Engineer: The site on UPF0102 protein Francci3_3586, from Frankia casuarinae, poses a mixed chemical problem. An exposed strand edge offers backbone hydrogen bonds, while the helix beside it presents greasy side chains among charged ones, and a 68-residue minibinder has to accommodate both.

The target sequence is: MRAKDALGRFGEDVAARHLAAVGAEILDRNWRCREGELDLVVQDGESLVFCEVKTRSGTRYGSAAEAVVGRKAARIRRLAARWLAEHPHASSLVRFDVLLVSRPSTGPVRVEHIRGAF

The starting binder is: HKYKIRIDVKREGGKLFVEIYPEGEPEPALIIEIPLDEELKKLSDDEIRKMYLDFAYAFLELMEELEQ

A model of the two together, with the target as the first chain:
């Protein structure tokens, strides 16, 4: 396993476990289609939540610097729409979250969960 | 579990901080920062520690595997 793939997998594992800890149900992980990938799809209460996981090996930059903006946000929304069309669901609410995972060489791993980030 | 962990819960600035300490360590191995919503505001520190207990052990196991 390449170091960069291992870091990404680590971040996704930590994010998924955090989401489960707060009561969300993981519906899909690394869902792929021709147009891209959704990192995590979860049921969080009445909301169906599409979570983008961003993992860094260095110092955390703060949530605003790591925001999902512009074309990436639009792409994730389009992927979410495709996911919704292909999967039965009961949720009337949709939300887009970001999970920032930093794993520095020294000090603690940090997880910042940004609800409704985009 | 093969070790005893400590989970500290702090509430500051409208956010919840959950800090996970390996047994006997003065510094945390993991810090979780999440906005306090209405559901989290209703939970006691003990309830939050219980929510994160299984995750804390799984996280430390993951860290050990990655050191190999």
């Amino acid at each position: 396993m390449r170091a960069k793939d291992a870091l990404g997998r680590f971040g996704e594992d930590v994010a998924a476990r955090h989401l489960a800890a707060v009561g969300a149900e993981i519906l899909d992980r690394n869902w792929r289609c021709r147009e891209g990938e959704l990192d995590l799809v979860v049921q969080d209460g009445e909301s169906l939540v599409f979570c983008e996981v961003k993992t860094r090996s260095g110092t955390r930059y703060g949530s605003a610097a790591e925001a999902v903006v512009g074309r990436k946000a639009a792409r994730i929304r389009r992927l979410a729409a495709r996911w919704l069309a292909e999967h039965p669901h009961a949720s009337s609410l949709v939300r887009f979250d970001v999970l920032l995972v930093s794993r520095p060489s020294t000090g603690p791993v940090r997880v910042e969960h940004i609800r409704g980030a985009f | 579990h093969k070790y005893k962990i400590r989970i500290d819960v702090k509430r500051e600035g409208g956010k919840l901080f959950v800090e996970i300490y390996p047994e006997g360590e003065p510094e945390p191995a993991l810090i979780i920062e999440i906005p306090l919503d209405e559901e989290l505001k209703k939970l006691s520190d003990d309830e939050i520690r219980k929510m994160y207990l299984d995750f804390a052990y799984a996280f430390l196991e993951l860290m050990e595997e990655l050191e190999q």

Analyst: All structures and binding effects here are predicted by computation, not measured in a laboratory. The binder's third strand pairs with target Val109, Val111 and His113, and its second helix lies along the target helix from Phe10 to Val22. Each variant makes one substitution in the template, meaning the best binder so far.

Engineer: Binder Leu62, in the second helix, rests against target Phe10. What does Leu62Met do?

Analyst: This variant is expected to be a much stronger binder, and it becomes the template. Methionine touches the same Phe10, so no new partner explains the gain. Its flexible, unbranched side chain may fit the aromatic ring more closely.

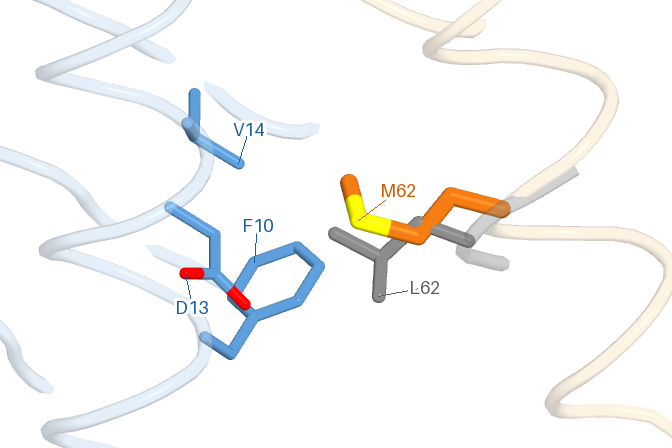
Leu62Met is shown with the old side chain gray, the new one orange, and target Phe10, Asp13 and Val14 blue. Throughout, dashed lines are the polar contacts of just the one model drawn; the text goes by what most predictions agree on, which may be fewer bonds.

Engineer: In the same helix, Tyr52 hydrogen-bonds to target His18 and touches it, Ala21 and Val22. What about Tyr52Phe?

Analyst: Predicted binding is about the same, so the template keeps tyrosine. Phenylalanine loses target His18 but still covers Ala21 and Val22, while binder Phe55 gains target Val14. The hydroxyl's hydrogen bond appears dispensable.

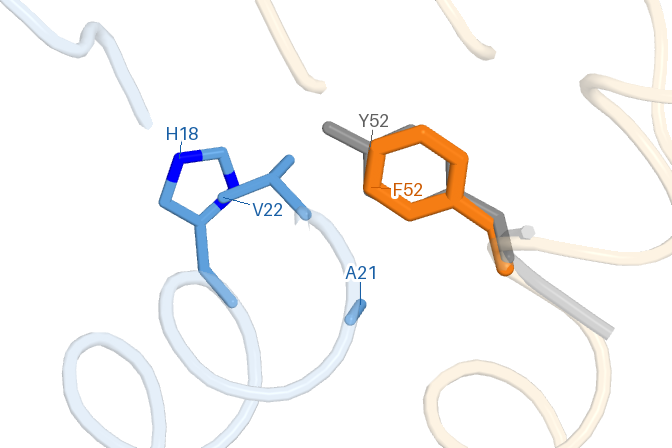
Tyr52Phe is shown beside target His18, Ala21 and Val22.

Engineer: Back at Met62, which lies against target Phe10, how does Met62Ile fare?

Analyst: A much weaker binder is expected, and methionine stays. Isoleucine touches target Phe10 and Arg17, but binder Lys15 loses its salt bridge to target Glu112. Branching next to the backbone probably suits this helical position poorly, which fits methionine's advantage over the branched leucine too.

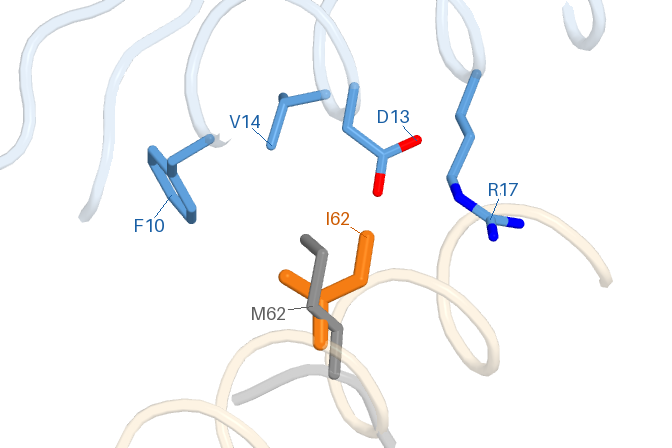
Met62Ile is shown with target Phe10, Asp13, Val14 and Arg17.

Engineer: Ala29, in the third strand, makes a backbone hydrogen bond with target Val109. What happens with Ala29Pro?

Analyst: It is expected to be a far weaker binder and is set aside. No reliable bound arrangement emerges. Proline lacks an amide hydrogen and restricts the backbone, so it probably disrupts the strand pairing.

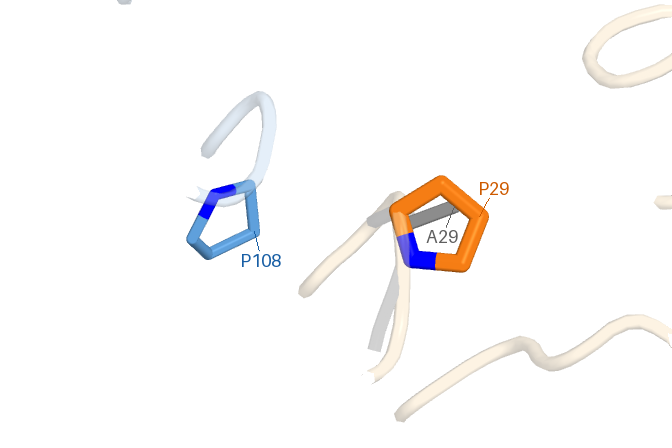
Ala29Pro is shown near target Pro108.

Engineer: Phe55, on the binder helix, lies across target Arg17, His18 and Ala21. And Phe55Gln?

Analyst: Little change in binding is expected, and the template stands. Glutamine keeps target Arg17 and Ala21 but gives up His18, which binder Ile32 now contacts. An aromatic ring seems unnecessary, perhaps because glutamine's methylene groups supply enough packing.

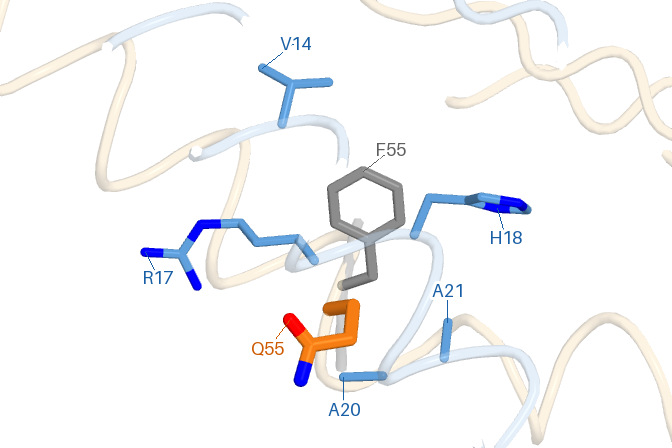
Phe55Gln is shown with target Val14, Arg17, His18, Ala20 and Ala21.

Engineer: On the binder strand, Leu30 sits against target Val109. What comes of Leu30Trp?

Analyst: The prediction is a much weaker binder, so leucine stays. The variant cannot be placed on the target with confidence. A plausible reason is that the indole is too bulky to fit beside target Val109 while the strands remain paired.

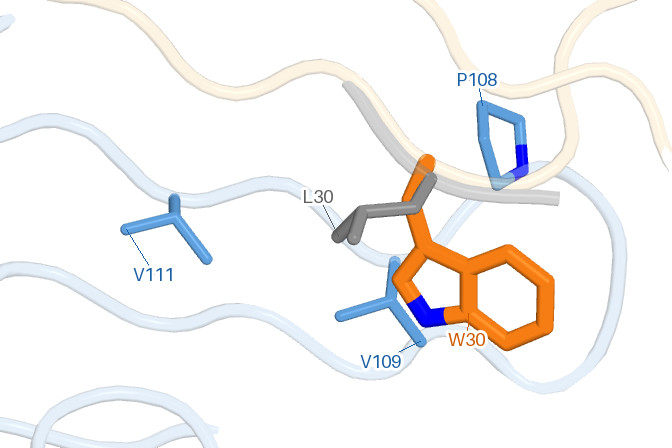
The Leu30Trp variant is laid onto the template's pose, with target Pro108, Val109 and Val111.

Engineer: Returning to Ala29 and its backbone bond with target Val109, what does Ala29Tyr give?

Analyst: It is expected to bind about as well as the template and is not carried forward. The backbone bond survives and the ring adds no contact, although the bridge from binder Lys15 to target Glu112 is lost. This position seems to work through its main chain.

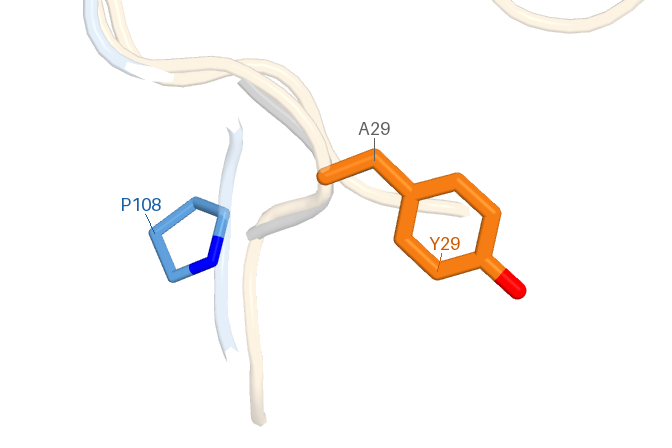
Ala29Tyr is shown near target Pro108.

Engineer: Ile32, midway along the binder strand, only grazes target His18 and Val111. How about Ile32Pro?

Analyst: Expected binding is roughly level, and isoleucine remains. However, the binder adopts a different pose, with proline just brushing target Val94. The result therefore gives no assurance that the original strand pairing tolerates proline.

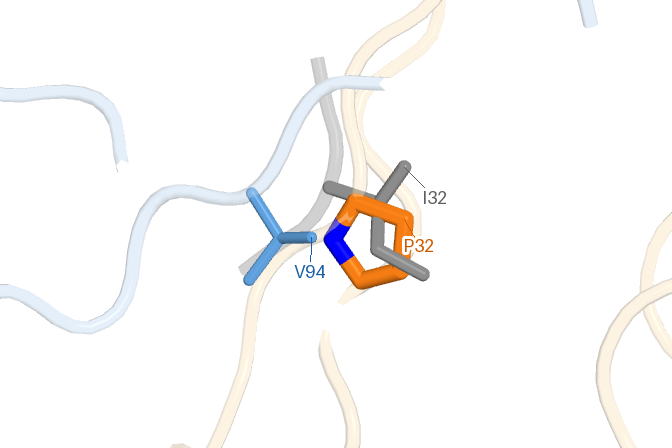
Ile32Pro is shown near target Val94, with the old binder laid onto the new pose.

Engineer: Leu66, near the end of the binder helix, touches target Phe10. What follows from Leu66Trp?

Analyst: Neither a stronger nor a weaker binder is expected, so the template is unchanged. Tryptophan reaches target Ala6, Arg9 and Phe10. Binder Met62 adds target Asp13 and Val14, and binder Met63 adds target Val109, while binder Lys15 loses its salt bridge. The helix end apparently has room for bulk, but extra contact need not bring a net benefit.

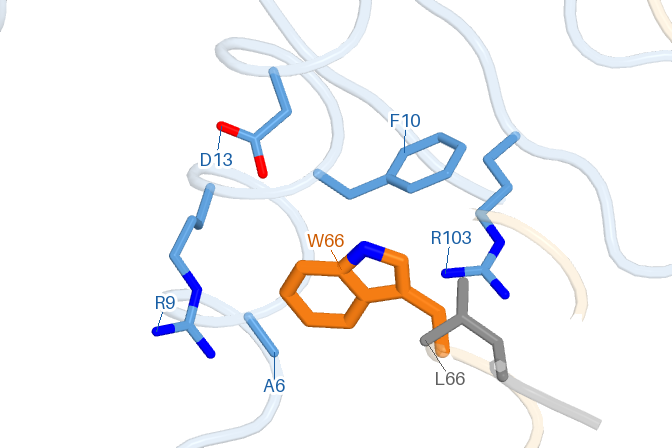
Leu66Trp is shown with target Ala6, Arg9, Phe10, Asp13 and Arg103.

Engineer: Ala29 still meets target Val109 through its backbone. What about Ala29Leu?

Analyst: Predicted binding hardly moves, and alanine is retained. Leucine makes the same backbone bond and nothing more. Since alanine, tyrosine and leucine all serve and proline does not, the likely requirement is simply a backbone able to pair.

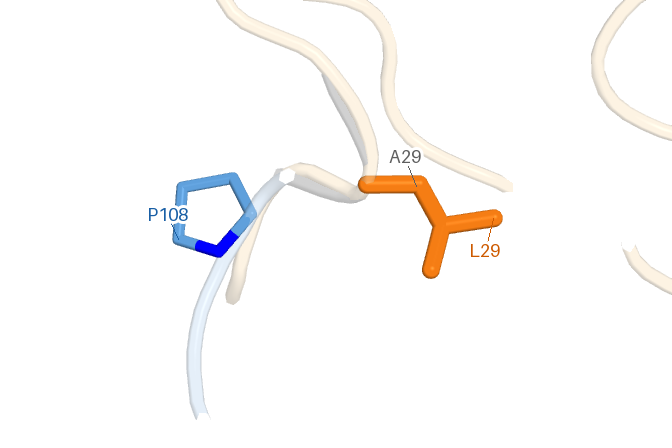
Ala29Leu is shown near target Pro108.

Engineer: Binder Glu33 forms backbone bonds with target Val111 and His113, and lies against the like-charged target Glu112. What does Glu33His do?

Analyst: A comparable binder is expected, so glutamate stays. Histidine preserves the backbone bonds and the contact with target Glu112 without the like-charge pairing, and binder Ile32 settles against target Val111. The repulsion probably costs little, perhaps because water screens it.

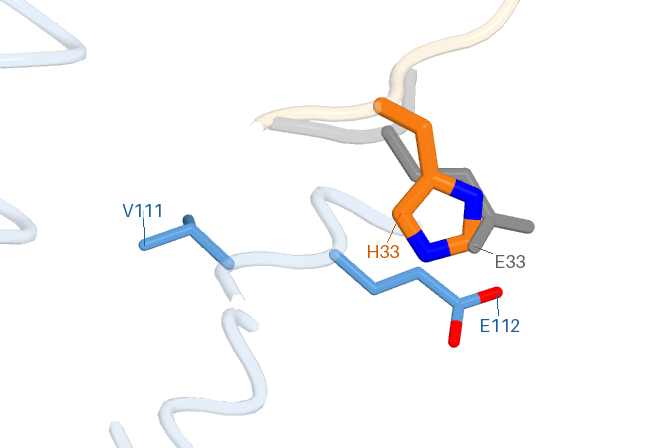
Glu33His is shown beside target Val111 and Glu112.

Engineer: In the template, Ile32 makes only glancing contact with target His18 and Val111. How does Ile32Tyr fare?

Analyst: That variant is expected to be a much weaker binder and is dropped. Tyrosine presses against both target residues, and binder Ile34 gains target His18, but binder Phe55 loses it. The large ring may wedge into the space between strand and helix and disturb their fit.

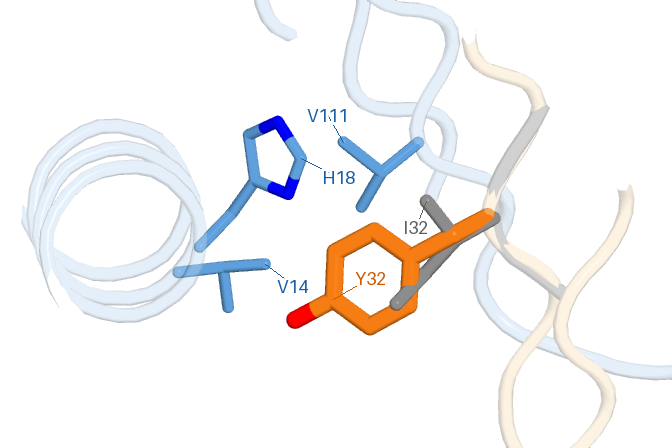
Ile32Tyr is shown with target Val14, His18 and Val111.

Engineer: Asp37, in the loop after the binder strand, forms a salt bridge with target Arg115. And Asp37Pro?

Analyst: No real difference in binding is predicted, and the template holds. Proline scarcely reaches target Arg115, binder Glu39 comes near the like-charged target Asp44, and binder Lys15 loses its bridge to target Glu112. These charge pairs seem to contribute little overall.

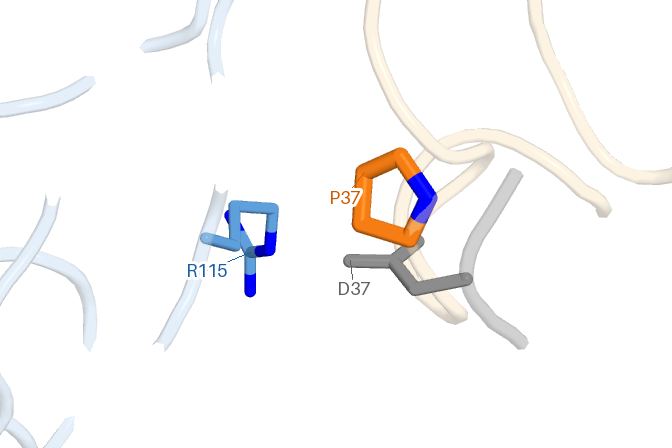
Asp37Pro is shown beside target Arg115.

Engineer: Ile34, late in the binder strand, contacts target His113. What happens with Ile34Met?

Analyst: A stronger binder is expected, and Met34 joins Met62 in the template. Methionine lies against target His18 instead of His113. Binder Ile32 now engages target His18 and Val111, and binder Met63 meets target Val109. The longer, flexible side chain probably reaches the target helix while letting its neighbours settle in.

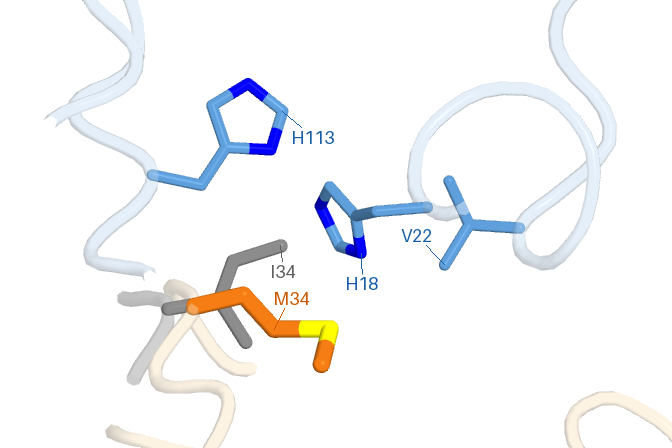
Ile34Met is shown with target His18, Val22 and His113.

Engineer: With Ile32 now resting on target His18 and Val111, what does Ile32Tyr do in this template?

Analyst: Again it is expected to be a far weaker binder, so isoleucine stays. Tyrosine keeps both partners, but binder Tyr52, Phe55 and Ala58 lose target Val22, His18 and Arg17, respectively. Together, the two results suggest that a ring here pushes the binder helix out of place.

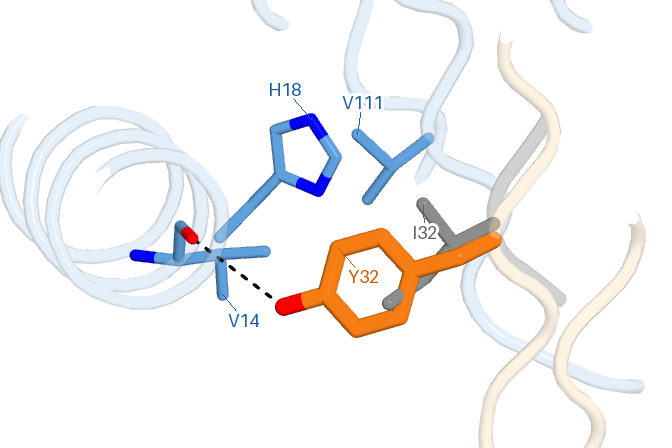
Ile32Tyr in the Met34 template is shown with target Val14, His18 and Val111.

Engineer: Binder Phe55 currently touches target Arg17 and His18. What about Phe55Trp?

Analyst: Predicted binding is much weaker, and phenylalanine is kept. Tryptophan contacts target Val14 and Arg17, while binder Phe59 loses target Phe10 and binder Leu66 loses target Arg103. Glutamine also gives up target His18, without penalty, so the likelier cause is bulk that unseats the rest of the helix.

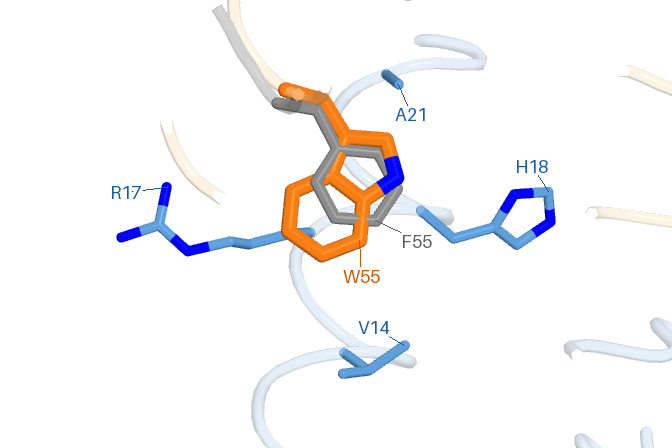
Phe55Trp is shown with target Val14, Arg17, His18 and Ala21.

Engineer: Binder Leu30 still leans on target Val109. What does Leu30Ile give?

Analyst: It is expected to be a stronger binder, and Ile30 enters the template. The partner is still target Val109, so the contacts alone do not explain it. Branching next to the backbone favors strands, and isoleucine may steady the pairing without tryptophan's bulk.

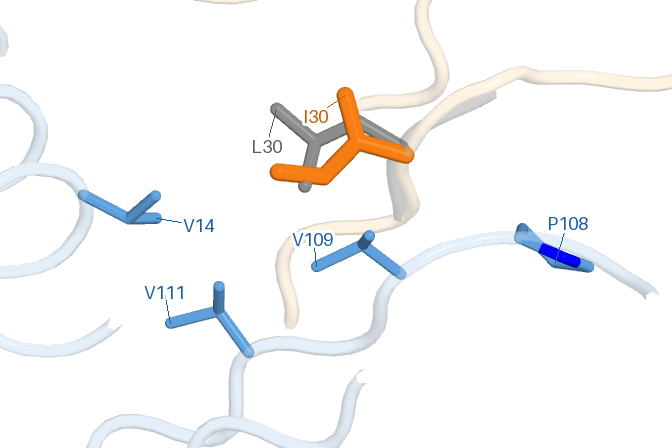
Leu30Ile is shown with target Val14, Pro108, Val109 and Val111.

Engineer: Binder Leu66 now touches target Phe10 and Arg103. How does Leu66Gln fare?

Analyst: Expected binding is essentially unchanged, so leucine remains. Glutamine exchanges those packing contacts for a hydrogen bond to target Arg103. Taken with the tryptophan variant, this suggests a permissive position at the rim of the interface.

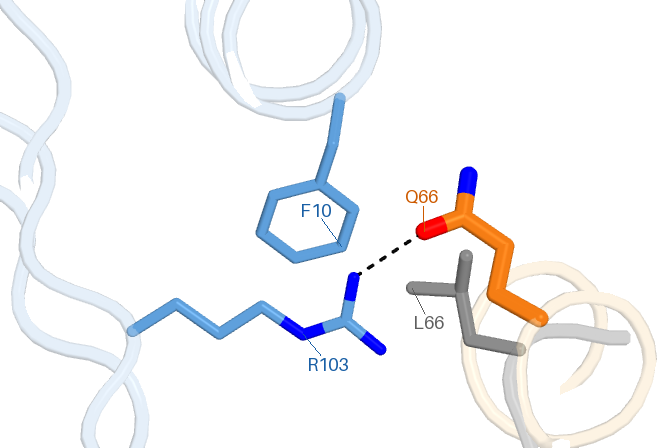
Leu66Gln is shown beside target Phe10 and Arg103.

Engineer: Which design ranks best overall?

Analyst: The one carrying Leu30Ile, Ile34Met and Leu62Met. It is expected to be a much stronger binder than the starting design, and its interface is predicted with confidence.

Its sequence is: HKYKIRIDVKREGGKLFVEIYPEGEPEPAIIIEMPLDEELKKLSDDEIRKMYLDFAYAFLEMMEELEQ

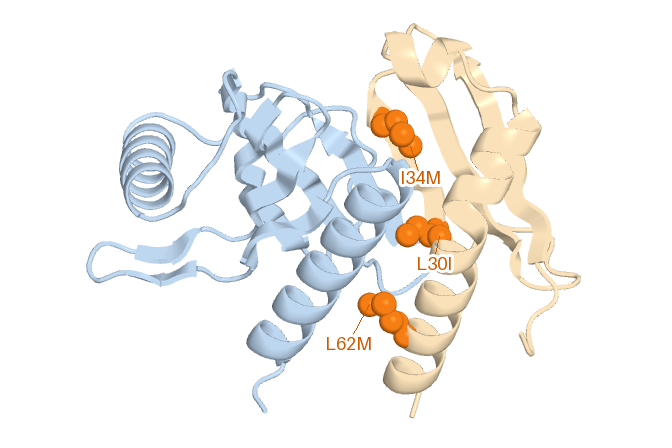
The whole final complex is shown with the target pale blue, the binder pale orange, and the side chains that differ from the start as orange spheres.

Engineer: So what does this target want from a binder?

Analyst: The predictions favor a strand whose backbone at binder positions 29, 31 and 33 pairs with target Val109, Val111 and His113. The side chains between and just after those positions need the proper shape. Isoleucine is preferred at 30, against target Val109. Isoleucine also suits 32, against target His18 and Val111, and flexible methionine at 34 reaches target His18.

On the binder helix, they favor unbranched methionine at 62, covering target Phe10 together with binder Phe59 and Met63. A ring at binder position 52 covers target Ala21 and Val22 with or without its hydroxyl, and 55 accepts phenylalanine or glutamine. The substitutions at 33, 37 and 66 make little predicted difference, even where they alter charge pairs or add contacts.

The things to avoid are proline at binder position 29, isoleucine at 62, and oversized rings in the packed centre, namely tryptophan at 30 or 55 and tyrosine at 32. Overall, the predictions favor intact strand pairing supported by moderately sized hydrophobic side chains, each shaped for its strand or helix.